A nanobody against the Ribonuclease P protein component

A proline, set in a loop between an alanine and an aspartate, marks the site considered here on the Ribonuclease P protein component of Candidatus Uhrbacteria. The binder is a 112-residue nanobody. All structures and binding effects are computed estimates that only experiments could confirm.

Target sequence: MRVSFLYYRVMLPYDYRLKKETDIKKLFSKGKGVFDTKVGTKIRKNGLGQTRFVIVVGVKVHKRAFRRNRIRRRVRAILEEHLSHIAPDYDVAIIARPEALTASYKELEVSVLSALKKVGVLDDVPRL

Starting nanobody: EVQLVESGGGLVQAGGSLRLSCVASGITISNHKLAWYRQPPGNERDWVATIFERRTWYADSVKGRFTVSRDNAKNTLYLQMNSLEPEDTATYYCWDQLTRIWGQGTLVTVSS

Computed backbone of the complex, before any changes:
């Protein structure tokens, strides 16, 4: 059995992944920052009509990689659930804060969505 | 069997207007995120506009001149293009984010 089956379920579609190093550097150097309780964000218009995400979980959140990867997987799942309501023209970094380590999934979701609403990337739509 | 078909392209003078249509068949697009893109001759595809529910988004280069809309009863996406400039010359494509299907395109030529 391939270990990657669970990763496929929570991975963002390819179009929504910010991967190019120079674009990531522009985002962090020129992007607008917003903070929330469990995450911070950086955001920059990209002109492509496709919003792209990078999820950053640094060692200051936890030294063990499997703990950091759990946070990344949870953030990816939250984003995947809301992709249809995401405004289309941004590069976005989701930056985990140490408080994300002990957050429930629901608390993390509220924080991620709140941060995205503050920067105008997420519309205020009813929950399914 | 799912298709998006653009129409309404043509030759128009600068300052003119044109309305593009994109008719969907094989799917109902009423709850889909839909977009217009354009590909200028010899260049890469550029995003133009997106519509989802009652929200619209526009590229900076077309904001205030172009309007995206849809008619759910006709299963059709529209792009109203006003104050056209030669830089708007391109093949225009509609795109459905959910199915990831592109139309075949309609050519718009804006002469000076």
């Amino acid at each position: 059995m391939r270990v990657s089956f669970l990763y496929y379920r929570v991975m963002l579609p390819y179009d929504y992944r910010l991967k190019k190093e120079t674009d990531i550097k522009k985002l962090f150097s020129k992007g607008k920052g917003v903070f929330d309780t469990k995450v911070g964000t950086k955001i920059r218009k990209n002109g492509l009509g496709q919003t792209r995400f990078v999820i950053v979980v640094g060692v200051k959140v936890h030294k063990r990689a499997f703990r950091r990867n759990r946070i990344r997987r949870r953030v990816r799942a939250i984003l995947e659930e809301h992709l249809s309501h995401i405004a289309p023209d941004y590069d976005v970094a989701i930056i985990a804060r140490p408080e994300a380590l002990t957050a429930s999934y629901k608390e993390l979701e509220v924080s991620v969505l709140s941060a995205l609403k503050k920067v105008g990337v997420l519309d205020d739509v009813p929950r399914l | 069997e799912v298709q998006l078909v653009e129409s309404g392209g043509g030759l128009v003078q600068a300052g003119g207007s044109l309305r593009l249509s994109c008719v969907a068949s094989g799917i109902t697009i009423s709850n889909h995120k839909l977009a217009w893109y354009r590909q200028p001759p010899g260049n890469e595809r550029d995003w133009v506009a997106t519509i989802f529910e009652r929200r619209t988004w526009y590229a900076d280069s077309v904001k205030g001149r172009f309007t995206v809309s849809r008619d759910n009863a006709k299963n059709t996406l529209y792009l109203q293009m006003n104050s056209l400039e030669p830089e708007d010359t391109a093949t225009y494509y509609c795109w459905d984010q959910l199915t990831r299907i592109w139309g075949q395109g309609t050519l718009v030529t804006v002469s000076s």

Numbering is sequential along each chain, not by an antibody scheme. Each step makes substitutions in the incumbent, the best nanobody so far.

Problem 1. Would R55K outcompete the incumbent for the target?

Solution. Plausibly not; they are predicted to be evenly matched. In CDR2, R55 packs against target D123 and forms a salt bridge with it, while lysine only grazes target H85. That bridge seems dispensable here. The starting design stays.

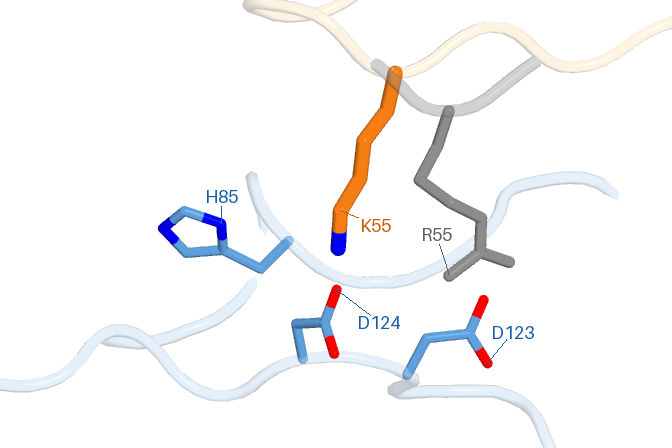
R55K near target H85, D123 and D124, with the old side chain gray, the new one orange and target residues blue. Throughout, dashed lines are the polar contacts of just the one model drawn; some don't hold up in repeat predictions, and the text doesn't count them.

Problem 2. How does K33D/F52P/Q97D compare in predicted affinity?

Solution. It falls far short. K33 in CDR1 hydrogen-bonds to the backbone of target I86, F52 in CDR2 rests on target S84 and H85, and Q97 in CDR3 hydrogen-bonds to target Y16. With all three replaced, no reliable placement emerges, and the blame cannot be divided.

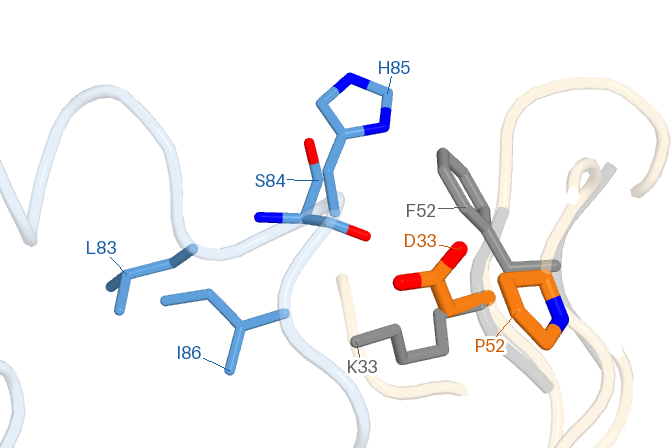
Overlay of K33D and F52P near target L83, S84, H85 and I86.

Problem 3. Is K33R/R55K/R100K expected to bind less or more avidly?

Solution. About equally, so the incumbent stays. Binder position 33 moves its hydrogen bond from the backbone of target I86 to that of L83. K55 bonds to target H85 and still touches D123. In CDR3, K100 keeps arginine's salt bridge to target D15. Preserving the positive charges probably explains the tolerance.

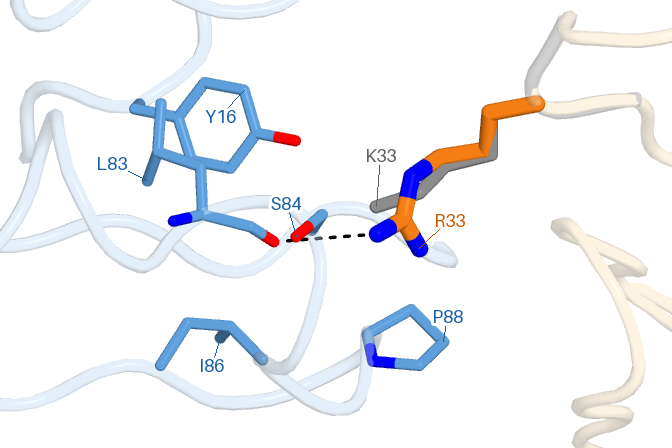
Overlay of K33R near target L83, S84 and I86.

Problem 4. Does T50W hurt predicted binding?

Solution. Yes, severely. The small T50 of CDR2 sits against target P88, the proline that marks the site. Tryptophan leaves the binder without a dependable pose, probably because its rings do not fit.

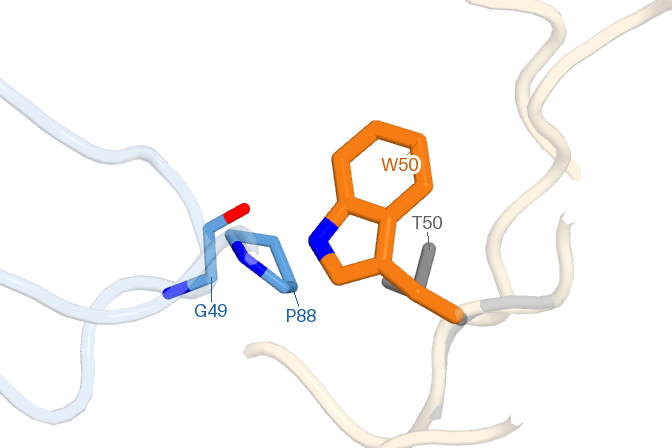
Overlay of T50W near target G49 and P88.

Problem 5. What is the predicted effect of K33Q/E53R/Q97Y?

Solution. Improvement. Q33 gives up lysine's backbone bond and only brushes target Y16, I86 and P88. Binder position 53, in CDR2, skims target H85 both before and after. Y97 trades glutamine's bond to target Y16 for one to the backbone of target G49. Tyrosine's reach may help, but no single substitution can take the credit. All three carry forward.

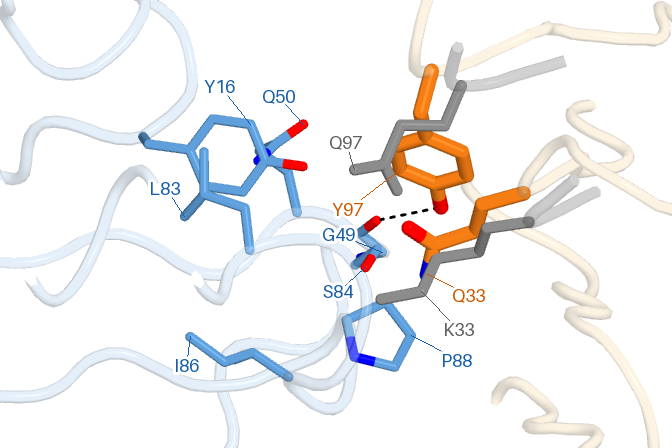
K33Q and Q97Y near target Y16, G49, I86 and P88.

Problem 6. Would R53P/R55H/Y97I outcompete the incumbent?

Solution. No, it is predicted to lose. P53 loses arginine's faint touch on target H85, while H55 replaces the salt bridge to target D123 with a hydrogen bond. I97, lacking a hydroxyl, leaves target G49 for L12. The binder shifts: its F52 gains target P88, but its R100 loses target D15.

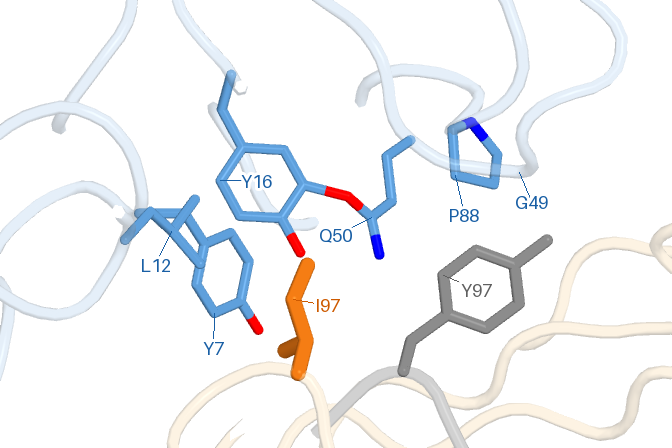
Y97I near target L12, Y16, G49 and P88.

Problem 7. How does Q33P/R53M/R100Y compare in predicted affinity?

Solution. It falls well below the incumbent. In a shifted pose, P33 and M53 exchange light contacts for packing on target S84 and V125, respectively. Y100 meets target M11 in place of the D15 salt bridge. The new packing apparently fails to compensate.

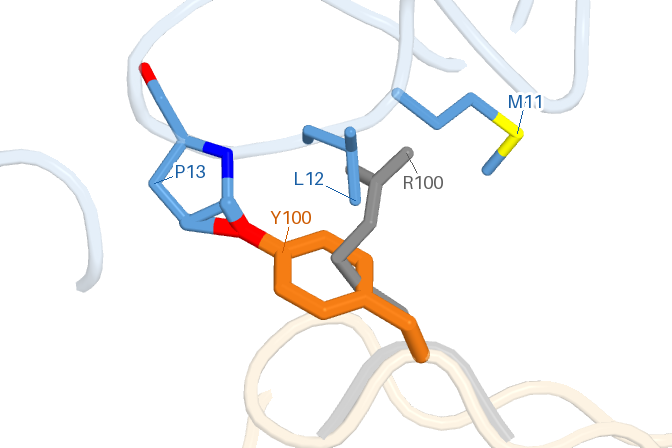
Overlay of R100Y near target M11, L12 and P13.

Problem 8. Is F52G expected to bind less or more avidly?

Solution. Much more avidly. Phenylalanine packs on target S84, whereas glycine hardly reaches target D123. The gains come next door: the backbones of binder R53 and R54 now hydrogen-bond to target D123, and R54 packs on target D124, although R55 loses its salt bridge. Removing the ring probably gives CDR2 the room or flexibility to settle against this acidic stretch. F52G joins the incumbent.

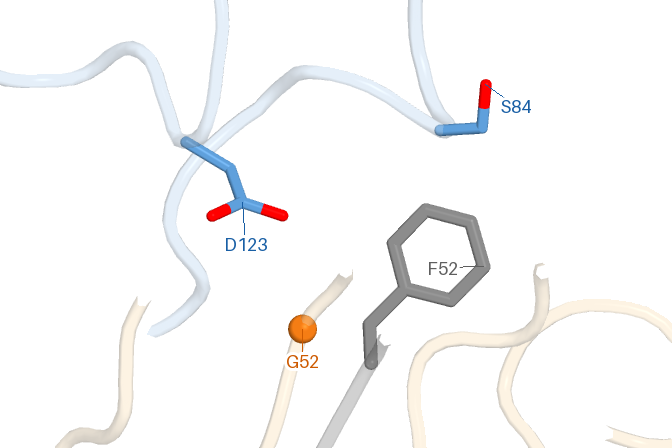
F52G near target S84 and D123.

Problem 9. Does T50D hurt predicted binding?

Solution. Yes, badly. Threonine's contact with target P88 gives way to no trustworthy pose. Aspartate is small, so the likely cost is burying a charge against a nonpolar ring.

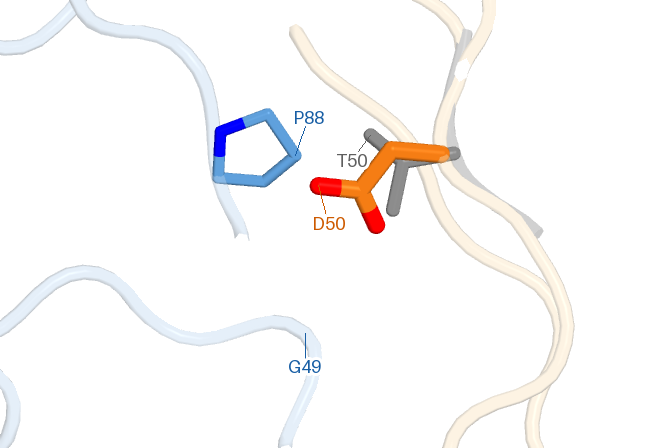
Overlay of T50D near target G49 and P88.

Problem 10. What is the predicted effect of R100Y alone?

Solution. Decline, and a steep one. Neutral tyrosine cannot keep arginine's salt bridge to target D15, and it lands on target L12 as the binder shifts. The same substitution may account for some of the loss in step 7.

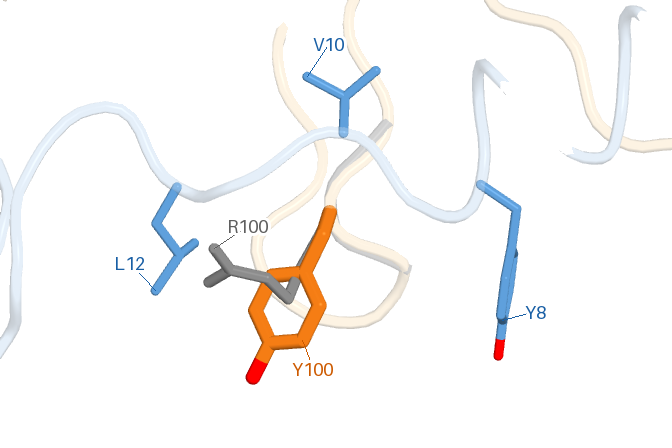
Overlay of R100Y near target Y8, V10 and L12.

Problem 11. Would Y97L outcompete the incumbent?

Solution. No, the prediction has it losing. Y97 both bonds to the backbone of target G49 and packs on target P88, while leucine meets target L83 instead. Binder W95 and R100 pick up target Y14, but framework Y37 loses its bonds to the backbone of target L48 and G49, and R100 loses its salt bridge. Tyrosine seems to steady contacts beyond its own.

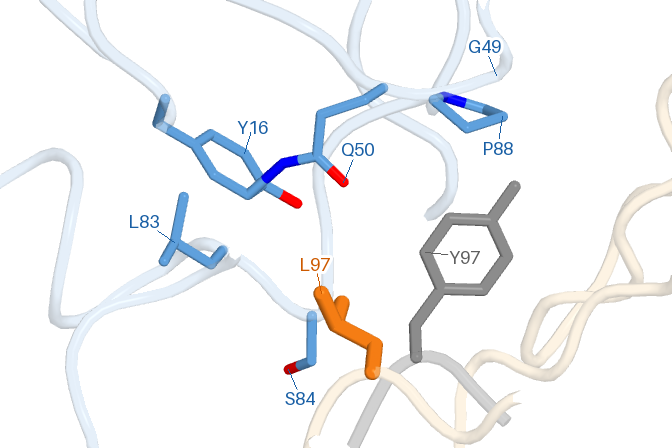
Y97L near target G49, L83 and P88.

Problem 12. How does T50L compare in predicted affinity?

Solution. It trails by a wide margin. The binder adopts a different pose, with position 50 on target P126 rather than P88. Taken with tryptophan and aspartate, this suggests a tight spot that needs a small, uncharged residue.

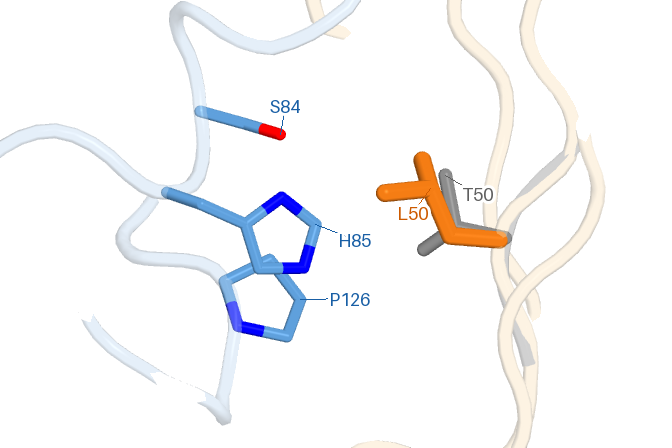
Overlay of T50L near target S84, H85 and P126.

Problem 13. Is G52N expected to bind less or more avidly?

Solution. Far less avidly. Asparagine hydrogen-bonds to target D123, which glycine only grazes. However, the pose shifts, binder R53 and R54 lose their backbone bonds to that aspartate, and R55 loses its bond to the backbone of target L122. As with phenylalanine, a side chain here seems to obstruct the loop.

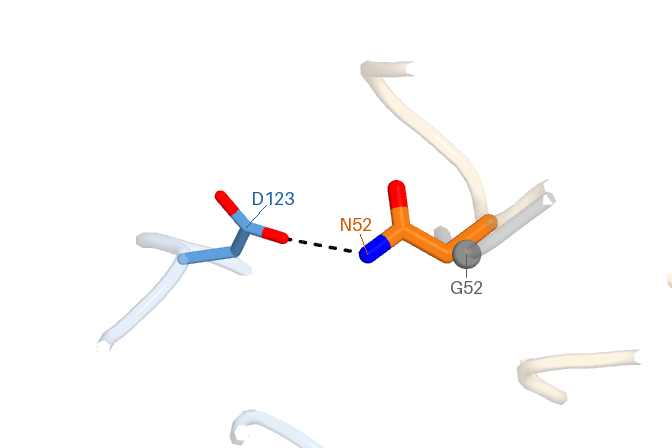
G52N beside target D123.

Problem 14. Does Q33K/R53E/Y97Q hurt predicted binding?

Solution. Yes, greatly. This reverses step 5 while keeping G52. Binder Q33 by now bonds to the backbone of target I86; lysine keeps that bond and adds target S84 and a salt bridge to D123. But E53 forfeits arginine's backbone bond to target D123 and salt bridge to D124, perhaps through charge repulsion. Q97 abandons target G49 and P88 for Y16. The pose shifts, and binder Y37 and R54 lose hydrogen bonds too.

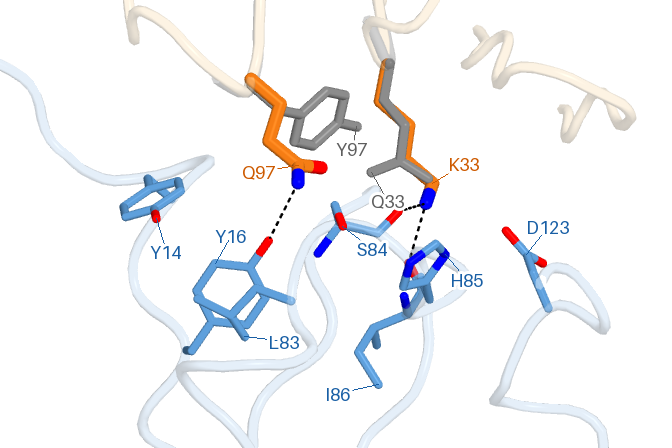
Overlay of Q33K and Y97Q near target Y16, S84, I86 and D123.

Problem 15. What is the predicted effect of T99N?

Solution. None, essentially. Neither residue at this CDR3 position holds a lasting contact with the target. The incumbent keeps T99.

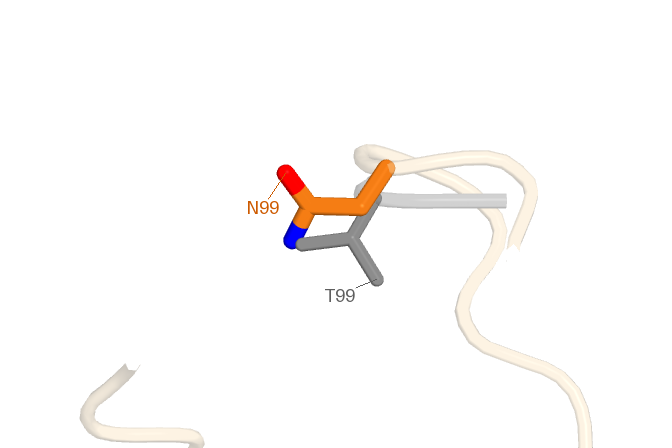
T99N, with no target residue close enough to draw.

Problem 16. Would W57P outcompete the incumbent?

Solution. No, it is predicted to lose heavily. W57 in CDR2 covers target A87, P88 and D123, while proline merely brushes target D89. The displaced binder finds new contacts, including a salt bridge from its R54 to target D124, but loses the R53 and R54 backbone bonds to target D123. Both the missing ring surface and proline's constrained backbone may contribute.

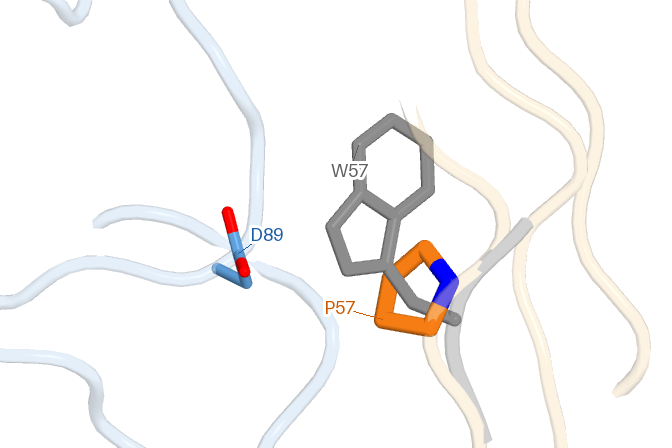
Overlay of W57P near target D89.

Problem 17. How does R100H compare in predicted affinity?

Solution. It falls far behind. Histidine, shorter and mostly neutral, leaves target D15 for L12. In the shifted pose, binder R54 takes over R53's salt bridge to target D124, and R55 loses target L122 and D123. With lysine tolerated and tyrosine not, position 100 seems to need a long, positive side chain.

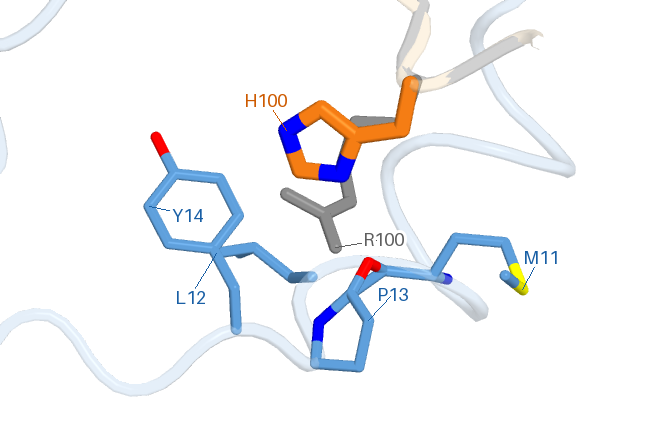
Overlay of R100H near target M11, L12, P13 and Y14.

The best design is the one from step 8, carrying K33Q, F52G, E53R and Q97Y. It is predicted to bind far better than the start, with a confidently modelled interface.

Final nanobody: EVQLVESGGGLVQAGGSLRLSCVASGITISNHQLAWYRQPPGNERDWVATIGRRRTWYADSVKGRFTVSRDNAKNTLYLQMNSLEPEDTATYYCWDYLTRIWGQGTLVTVSS

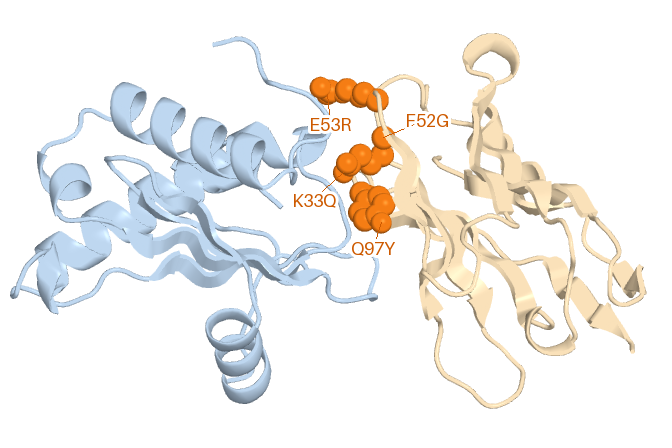
The final complex, with the target pale blue, the binder pale orange and side chains that differ from the start as orange spheres.

The predictions favor a binder that surrounds target P88 with a small, uncharged T50, a broad W57 and a tyrosine at 97. Binder Y97 and Y37 supply hydrogen bonds to the backbone of the target's L48–G49 loop, where framework W47 also packs. Binder Q33 bonds to the backbone of target I86, though its own contribution is never isolated.

The target's acidic residues carry much of the rest. The predictions favor glycine at binder position 52, apparently letting the backbone of R53, R54 and R55 engage target D123, with R53 bridging to target D124. For target D15, they favor arginine, or possibly lysine, at binder position 100.

They disfavor bulk or negative charge at binder position 50, a side chain at 52, proline at 57, an aliphatic residue at 97 and loss of the positive charge at 100. A new contact is a poor bargain in these models when it displaces the bonds around it.